The target is an SH3-like domain-containing protein from Amphiplicatus metriothermophilus. Its binding site is a patch of β-strands and adjoining loops, largely nonpolar with a few charged side chains.

Target sequence: MRRLAIASLKTLVLIVHLTAAPAAAQAGPAMAAGPADALSARPARRTNTPSGEPVPRFVSLKSDETYCRAGPSFDHPVTARYVRAGAPVLVVAETVDHWRKIRDVEGAECWIHKTMLGQVSHVIAQTETTLRARPDAQAPARARLAPGVMAKIERRQDGWLRIAAGGVRGWAERGGLWGADLSVAPHN

The starting design is a 63-residue minibinder: MIIAFIIKDEDGEEIKVIAPLLPDEDIKEKIKETIKLLGLKPAKENMEVEVFFNGKLYKKIKI

Here is the predicted structure of the unmutated complex.
């Protein structure tokens, strides 16, 4: 039970502060093609769910204070506290009594009641992201977002999102954006 | 918080950068870290960088 996680949670939009994950003790050399093949991976989505909504799916936290719990009831201990309204999380499971298992951008999983979740409204850049004047890879760059920047979604067009952060708006490719690209979601 | 700053690179291009800043992070070190992370090459040493928060000038920092 690590207090460091709580401190980072207070300062980052989404993040339970994970200490640097223990290096994968299993450095299998057979993983020639990296474990996250984002180009070919599209997670299977189910729609026969308690909510009738697809799982997995991105949603956004409604509140600037959201408790996330070890299990799907108020009797379970809080394991994470999220401090940014709009922060994107991935719903990976649901219960009939209105709890959602979420995965955050750091890969941590815990349970949030559906009333704390709304339609996805923001993304987090997981890698450097260029904001462009048009939804075109050849369009002029307006800004470069460092990893960790949370940006508001303004519009979607094919593989592009118009997003806003730091006083700049522009078009970014969907790839590598937590909140829009299911292929970047970590899995256990 | 989110900060914005502009770097003039070796080719004379102005590159606008947006980065997160944690409450316990030093702004100058964050800017230097971000420049390195993104592979940016400032045009000169000790460049003065204007840092913006929500579109308003927040601080001027030499890097």
């Amino acid at each position: 039970m690590r207090r460091l996680a709580i401190a980072s949670l207070k300062t980052l939009v989404l993040i339970v502060h994970l200490t640097a994950a223990p290096a994968a003790a299993q450095a299998g050399p057979a993983m020639a093609a990296g474990p996250a093949d984002a180009l070919s991976a599209r997670p299977a989505r189910r729609t026969n769910t308690p909510s009738g909504e697809p799982v997995p799916r991105f949603v956004s936290l409604k509140s600037d204070e959201t408790y996330c719990r070890a299990g799907p009831s108020f009797d379970h201990p809080v394991t994470a506290r999220y401090v940014r309204a709009g922060a994107p999380v991935l719903v990976v499971a649901e219960t009939v009594d209105h709890w959602r298992k979420i995965r955050d951008v750091e890969g941590a999983e815990c349970w949030i009641h559906k009333t704390m979740l709304g339609q996805v409204s923001h993304v987090i850049a997981q890698t450097e992201t260029t904001l462009r004047a048009r939804p075109d890879a050849q369009a002029p760059a307006r800004a470069r977002l460092a990893p960790g920047v949370m940006a508001k979604i303004e519009r979607r067009q094919d593989g592009w999102l118009r997003i806003a952060a730091g006083g700049v708006r522009g078009w970014a490719e969907r790839g590598g954006l937590w909140g829009a690209d299911l292929s970047v979601a970590p899995h256990n | 918080m989110i900060i914005a700053f502009i770097i003039k690179d070796e080719d004379g291009e102005e590159i606008k950068v947006i980065a997160p800043l944690l409450p316990d992070e030093d702004i100058k070190e964050k800017i230097k870290e971000t420049i390195k992370l993104l592979g940016l090459k400032p045009a000169k040493e000790n460049m003065e960088v204007e840092v913006f928060f929500n579109g308003k000038l927040y601080k001027k920092i030499k890097i």

The binder's second strand pairs with the target through backbone hydrogen bonds to Arg144 and Ala146, while its first helix approaches the target's Glu128, Arg144 and Pro147. All structures and outcomes here come from prediction, and none was measured at the bench. Each mutant is made from the current lead, initially the starting design, and compared with it.

The first mutant combines Ile18→Gly and Leu40→Trp, and predicted affinity decreases sharply. Ile18, on the pairing strand, lies against the target's Ala143, Leu145, Val149, Ala165, Gly166 and Val168, while Leu40, in a loop, only grazes the target's Arg144. The mutant cannot be placed reliably on the target. Glycine would leave the nonpolar patch uncovered and loosen the strand, though the bulky tryptophan may share the blame.

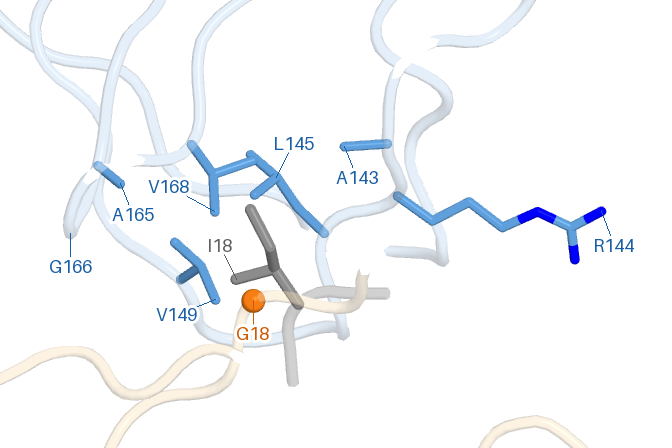
Ile18→Gly beside the target's Leu145, Val149, Ala165 and Val168, with the old side chain gray, the new one orange and target residues blue. Each close-up shows one of several predicted models, with close polar atoms joined by dashes; the text follows the consensus of the predictions, so the two can differ.

With Leu40→Ile alone, the design is expected to be a stronger binder. Where leucine only brushes the target's Arg144, isoleucine rests against it. Arginine has a hydrocarbon stem beneath its charged tip, and branching nearer the backbone may help residue 40 meet it. This mutant becomes the current lead.

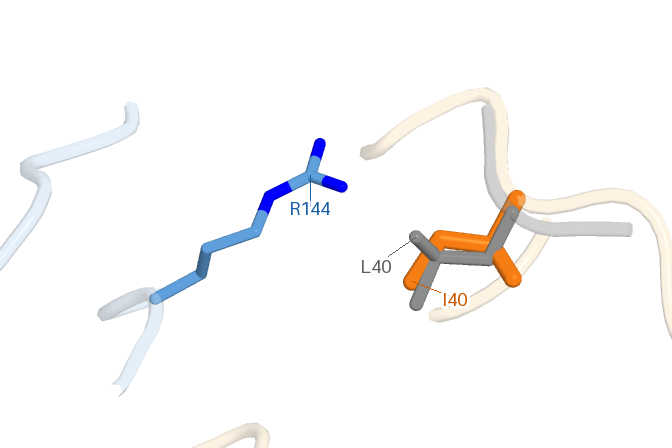
Leu40→Ile next to the target's Arg144.

Next come Met1→Ala, Ala19→Ile and Leu38→Met, which together lower predicted affinity. Residue 1 gives up a faint contact with the target's Arg84, Ile19 settles against the target's Ala146, and Met38 in the helix reaches Ala146 too, while keeping leucine's contacts with Glu128 and Arg144. The binder's Pro20 gains the target's Val149, and its Ile18 loses Gly166. These contacts do not readily explain the decrease, and the replacements are dropped.

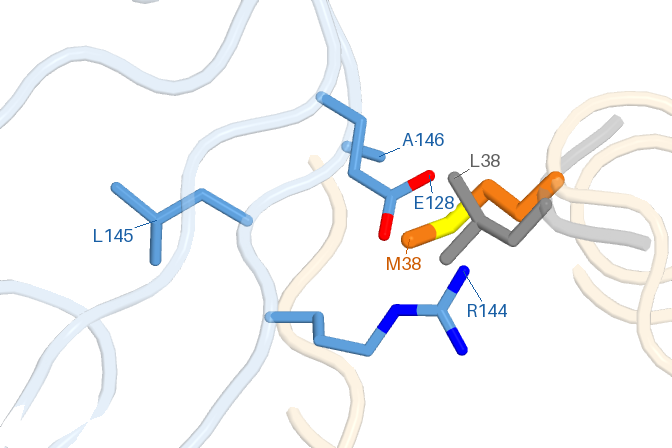
Leu38→Met with the target's Glu128, Arg144, Leu145 and Ala146.

Ile40→Tyr is expected to give a weaker binder. Tyrosine forms a hydrogen bond to the target's Glu128 but no longer lies against Arg144. The binder's Ile15 and Leu38 also lose their packing with that arginine, and Leu38 its backbone hydrogen bond. The new polar contact apparently cannot repay the disruption, so Ile40 stays.

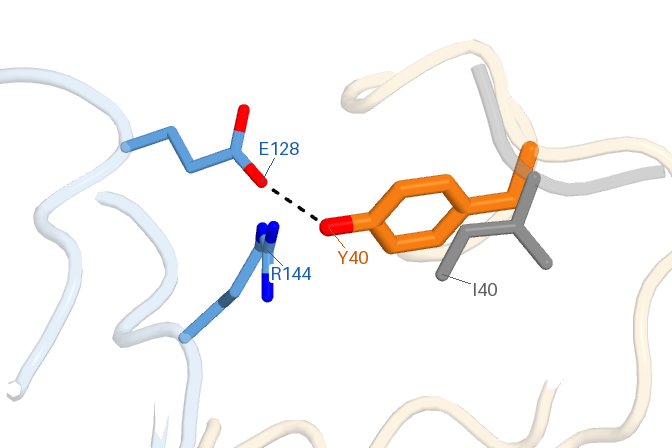
Ile40→Tyr with the target's Glu128 and Arg144.

When Lys16→Leu is paired with Asn46→Gly, predicted affinity increases. Leu16, on the pairing strand, keeps lysine's contacts with the target's Ala143 and Val168 and its backbone bond to Arg144. Contact with the target's Gly166 passes from the binder's Ile18 to its Ile2. Leucine plausibly suits these nonpolar neighbors better than a charged residue does, although loop residue 46, which makes no lasting target contact, could contribute through the fold. Both replacements enter the current lead.

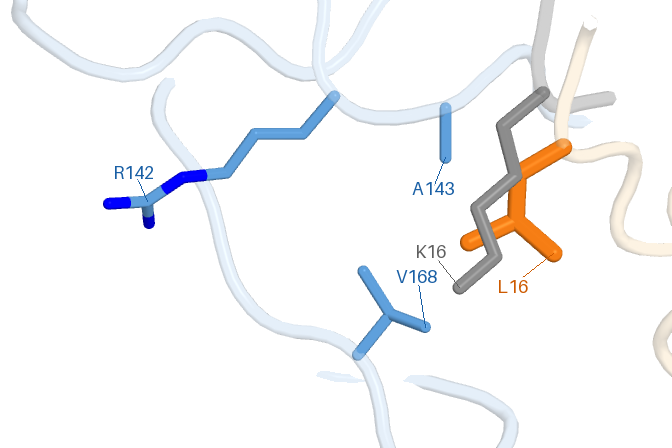
Lys16→Leu near the target's Arg142, Ala143 and Val168.

The mutant carrying Ile2→Leu, Ile18→Val and Leu22→Asn is expected to be a stronger binder. On the first strand, Ile2 meets only the target's Gly166, whereas Leu2 also covers Val149 and Ala165. The smaller Val18 gives up the target's Ala143 but retains Leu145, Val149, Ala165, Val168 and the backbone pairing. Loop residue 22 loses its contact with the target's Thr11. Leucine and valine may share the nonpolar patch more comfortably, though no replacement is tested alone. All three are carried forward.

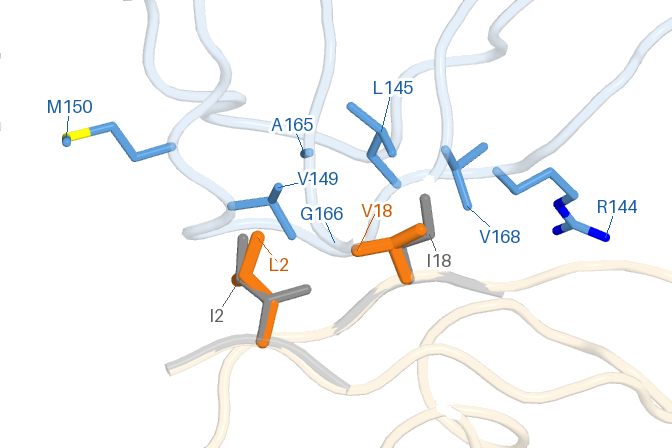
Ile18→Val and Ile2→Leu against the target's Leu145, Val149, Ala165, Gly166 and Val168.

Val17→Gln brings a large decrease in predicted affinity. Valine has only a glancing contact with the target's Arg144, and glutamine merely skims Arg144 and Glu128. The losses lie elsewhere: although the binder's Ile15 gains the target's Ala143, Val18 leaves Ala165 and Val168, and Leu38 loses its backbone bond to Arg144. Valine favors β-structure and probably helps hold the pairing strand in shape, so it is kept.

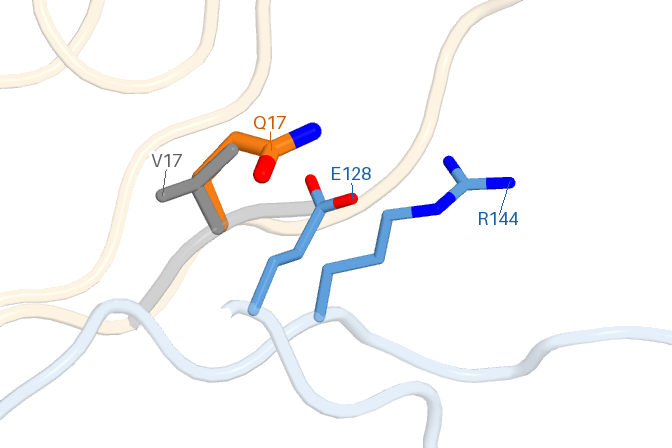
Val17→Gln near the target's Glu128 and Arg144, with the old binder superimposed on the new pose.

With Ala4→Gly, Leu37→Trp and Gly55→Ala, the design is expected to be a much weaker binder. In the current lead, Leu37 in the helix rests on the target's Pro147, while Ala4 and Gly55 sit at the fringe of the site near the target's Gly166. No dependable complex emerges for the mutant. Tryptophan might crowd the proline, or the changes to and from glycine might unsettle the fold. None is retained.

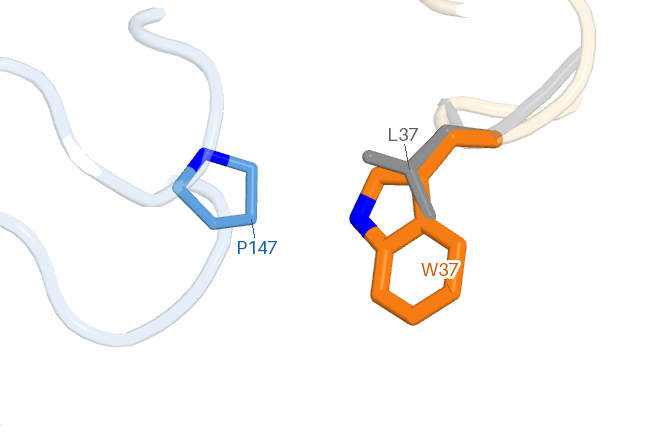
Leu37→Trp beside the target's Pro147, with the mutant superimposed on the earlier design's pose.

Combining Leu2→Phe with Val18→Ile lowers predicted affinity steeply. Phe2 keeps leucine's contacts and extends to the target's Met150, while Ile18 preserves the backbone pairing but loses the target's Ala165. Since earlier leads accommodate Ile18, the trouble may be the aromatic ring, or two enlarged side chains competing for one patch. The current lead is unchanged.

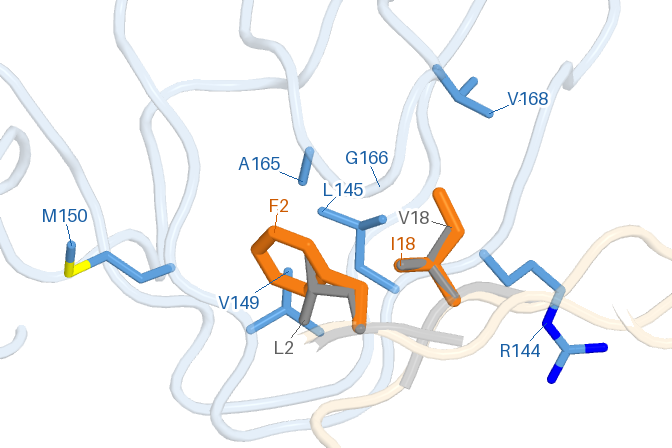
Val18→Ile and Leu2→Phe around the target's Val149, Met150 and Ala165, with the old binder overlaid on the new pose.

Ala19→Leu, Leu37→Lys and Ile40→Phe together are expected to make a far weaker binder. Leu19 remains only lightly in touch with the target's Ala146 and Val149, and Phe40 still meets Arg144, but Lys37 abandons the target's Pro147. The binder repositions: its Ile15 takes over the target's Ala143 from Leu16, and Val18 comes away from Ala165 and Val168. Losing the nonpolar contact with the proline is one plausible cause, and the set is discarded.

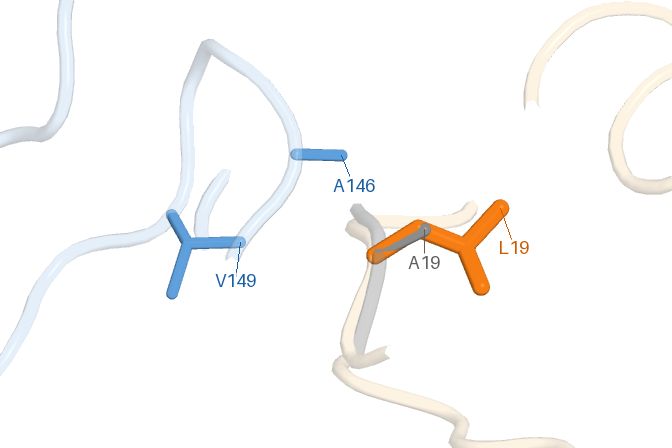
Ala19→Leu near the target's Ala146 and Val149, with the old binder overlaid on the new pose.

For Ile15→Asp, Val17→Met and Leu38→Ile, predicted affinity decreases greatly. Asp15 trades packing against the target's Arg144 for a salt bridge, and Met17 comes into closer contact with the same arginine. However, Ile38 keeps the target's Glu128 without the backbone bond to Arg144, and the binder's Ile40 loses the arginine as well. The new contacts seem a poor exchange for the old arrangement, which stays in the current lead.

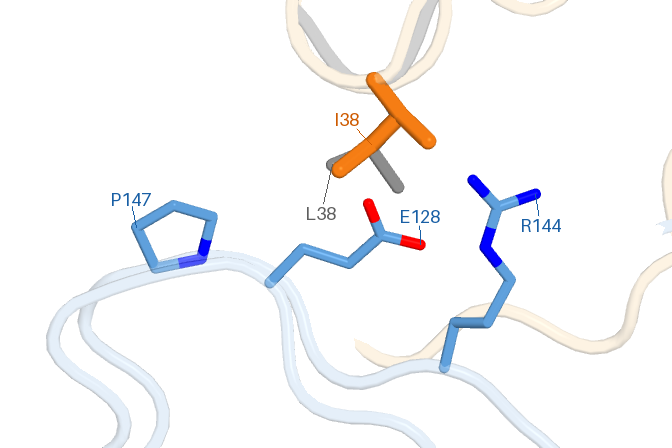
Leu38→Ile with the target's Glu128, Arg144 and Pro147, the old binder superimposed on the new pose.

Val17→Asp on its own is expected to give a much weaker binder. Valine's light contact is with the target's Arg144, so an acid might look attractive here, yet the mutant finds no reliable binding position. Aspartate is a poor strand former. As with glutamine, the likely cost is the loss of a nonpolar, branched residue that supports the strand, and Val17 remains.

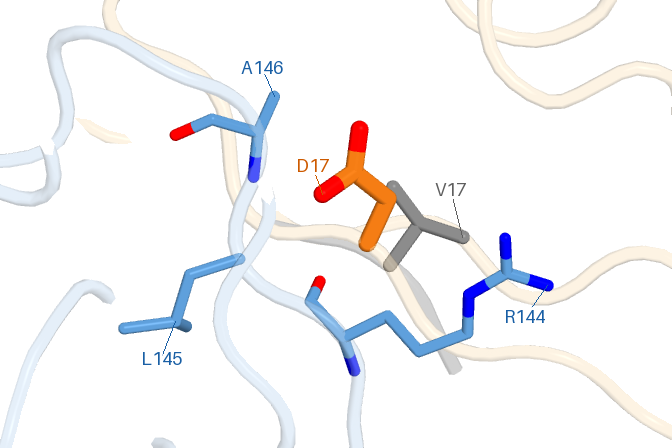
Val17→Asp near the target's Arg144, Leu145 and Ala146, with the mutant overlaid on the earlier design's pose.

After Val18→Tyr, predicted affinity falls a long way. Tyrosine keeps the backbone bonds and the target's Leu145 and Val168, and reaches Ala143, but loses Val149 and Ala165. The binder moves, drawing its Leu2 off the target's Gly166 and its Leu16 off Val168. The ring appears too large for a spot that accepts valine or isoleucine, so Val18 is retained.

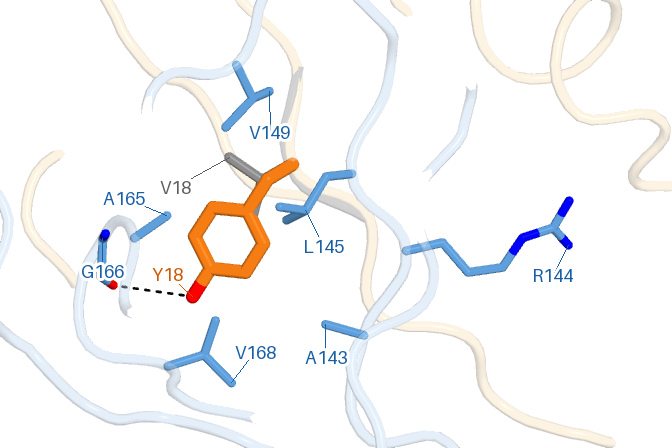
Val18→Tyr among the target's Ala143, Leu145, Val149, Ala165 and Val168, with the old binder overlaid on the new pose.

The Ile40→Asp mutant is expected to be a far weaker binder. Aspartate replaces isoleucine's packing against the target's Arg144 with a salt bridge, and the binder's Val18 loses the target's Ala165. A charge pair must repay the cost of shedding water, and here it seems worth less than a fitted nonpolar contact. The current lead keeps Ile40.

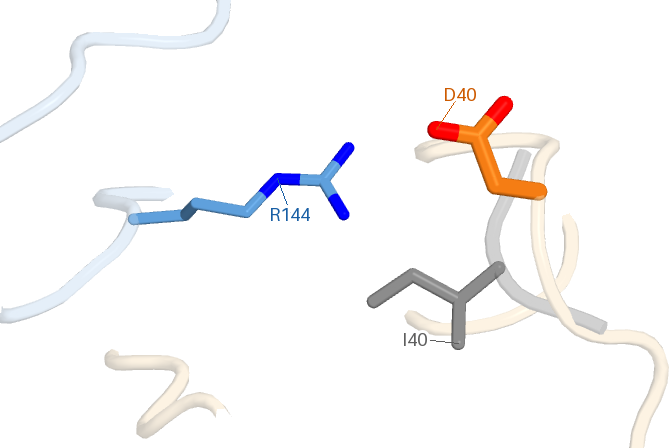
Ile40→Asp beside the target's Arg144, with the old binder superimposed on the new pose.

Leu2→Ile, Val18→Ile and Leu37→Ser together decrease predicted affinity. Ile18 keeps valine's contacts and adds the target's Gly166, but Ile2 now only skirts Val149, Ala165 and Gly166. Ser37 lets go of the target's Pro147, and the binder sits differently. Looser packing at binder positions 2 and 37 probably outweighs the added contact, and the mutant is set aside.

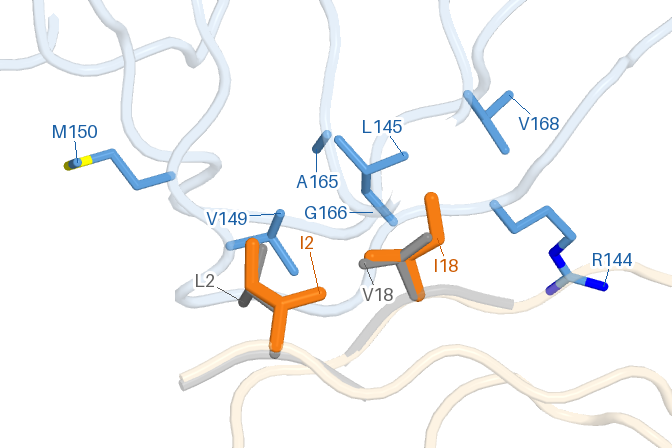
Val18→Ile and Leu2→Ile near the target's Val149, Ala165 and Gly166, with the old binder overlaid on the new pose.

With Leu16→Tyr and Ala19→Glu, expect a much weaker binder. Tyr16 preserves leucine's contacts with the target's Ala143, Val168 and Arg144, and Glu19, like alanine, only brushes Ala146 and Val149. Yet the binder is displaced, and its Val18 loses the target's Ala165 and Val168. Either the larger ring or a charge beside nonpolar residues could be responsible, and neither is kept.

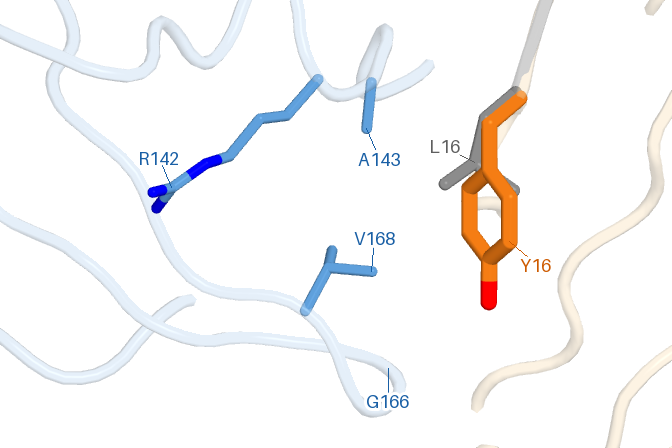
Leu16→Tyr near the target's Arg142, Ala143 and Val168, with the old binder superimposed on the new pose.

Ala4→Gly, Leu16→Lys and Leu37→Asn produce a large drop in predicted affinity. Gly4 loses alanine's faint contact with the target's Gly166 and Val168, Asn37 leaves Pro147, and the binder's Val18 slips off Ala165. Lys16 makes the same contacts as leucine but returns a charge to nonpolar surroundings. Each replacement reduces nonpolar character at the interface, which may explain their joint effect, and the current lead stands.

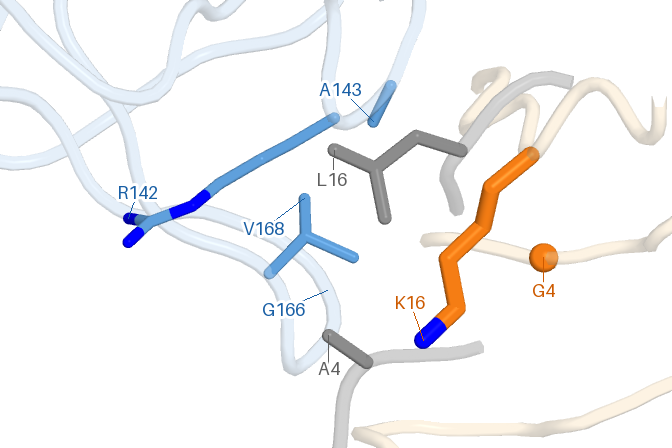
Leu16→Lys and Ala4→Gly near the target's Arg142, Ala143, Gly166 and Val168.

The best design overall therefore carries Ile2→Leu, Lys16→Leu, Ile18→Val, Leu22→Asn, Leu40→Ile and Asn46→Gly. It is expected to be a far stronger binder than the starting design, and its interface is predicted with confidence.

Final sequence: MLIAFIIKDEDGEEILVVAPLNPDEDIKEKIKETIKLLGIKPAKEGMEVEVFFNGKLYKKIKI

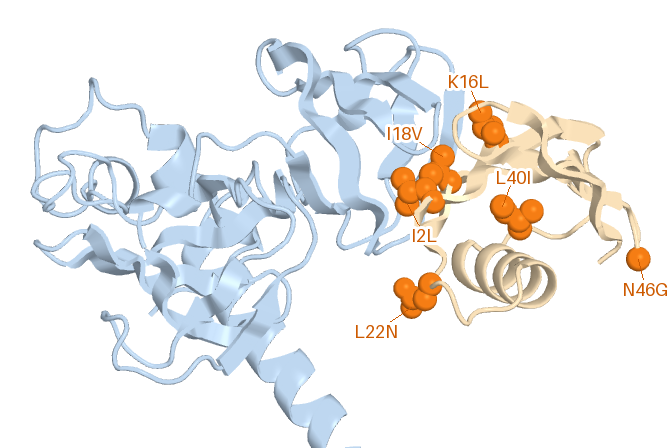
The whole final complex, with the target pale blue, the binder pale orange and the side chains that differ from the start as orange spheres.

For this target, the predictions favor a binder strand that pairs through positions 16 and 18 with the backbone of the target's Arg144 and Ala146, supported by moderately sized aliphatic side chains. Valine at binder position 18 and leucines at 2 and 16 cover the target's nonpolar patch of Ala143, Leu145, Val149, Ala165 and Val168, although these residues arrive in combinations and their separate contributions are uncertain. Valine is favored at binder position 17 despite scarcely meeting the target, and the binder's Pro20 rests against the target's Gly148.

Around the target's Arg144, the predictions favor nonpolar packing from the binder's Ile15 and Ile40, together with the backbone hydrogen bond from Leu38, which also meets the target's Glu128. The binder's Leu37 covers the target's Pro147, and every mutant replacing it fares worse, though always with other changes present. The things to avoid are aromatic rings at binder positions 18 and 40, and perhaps 2 and 16, polar residues at 17, and probably polar residues at 37. Trading nonpolar packing for a salt bridge to the target's Arg144 or a hydrogen bond to its Glu128 also accompanies lower predicted affinity each time it occurs.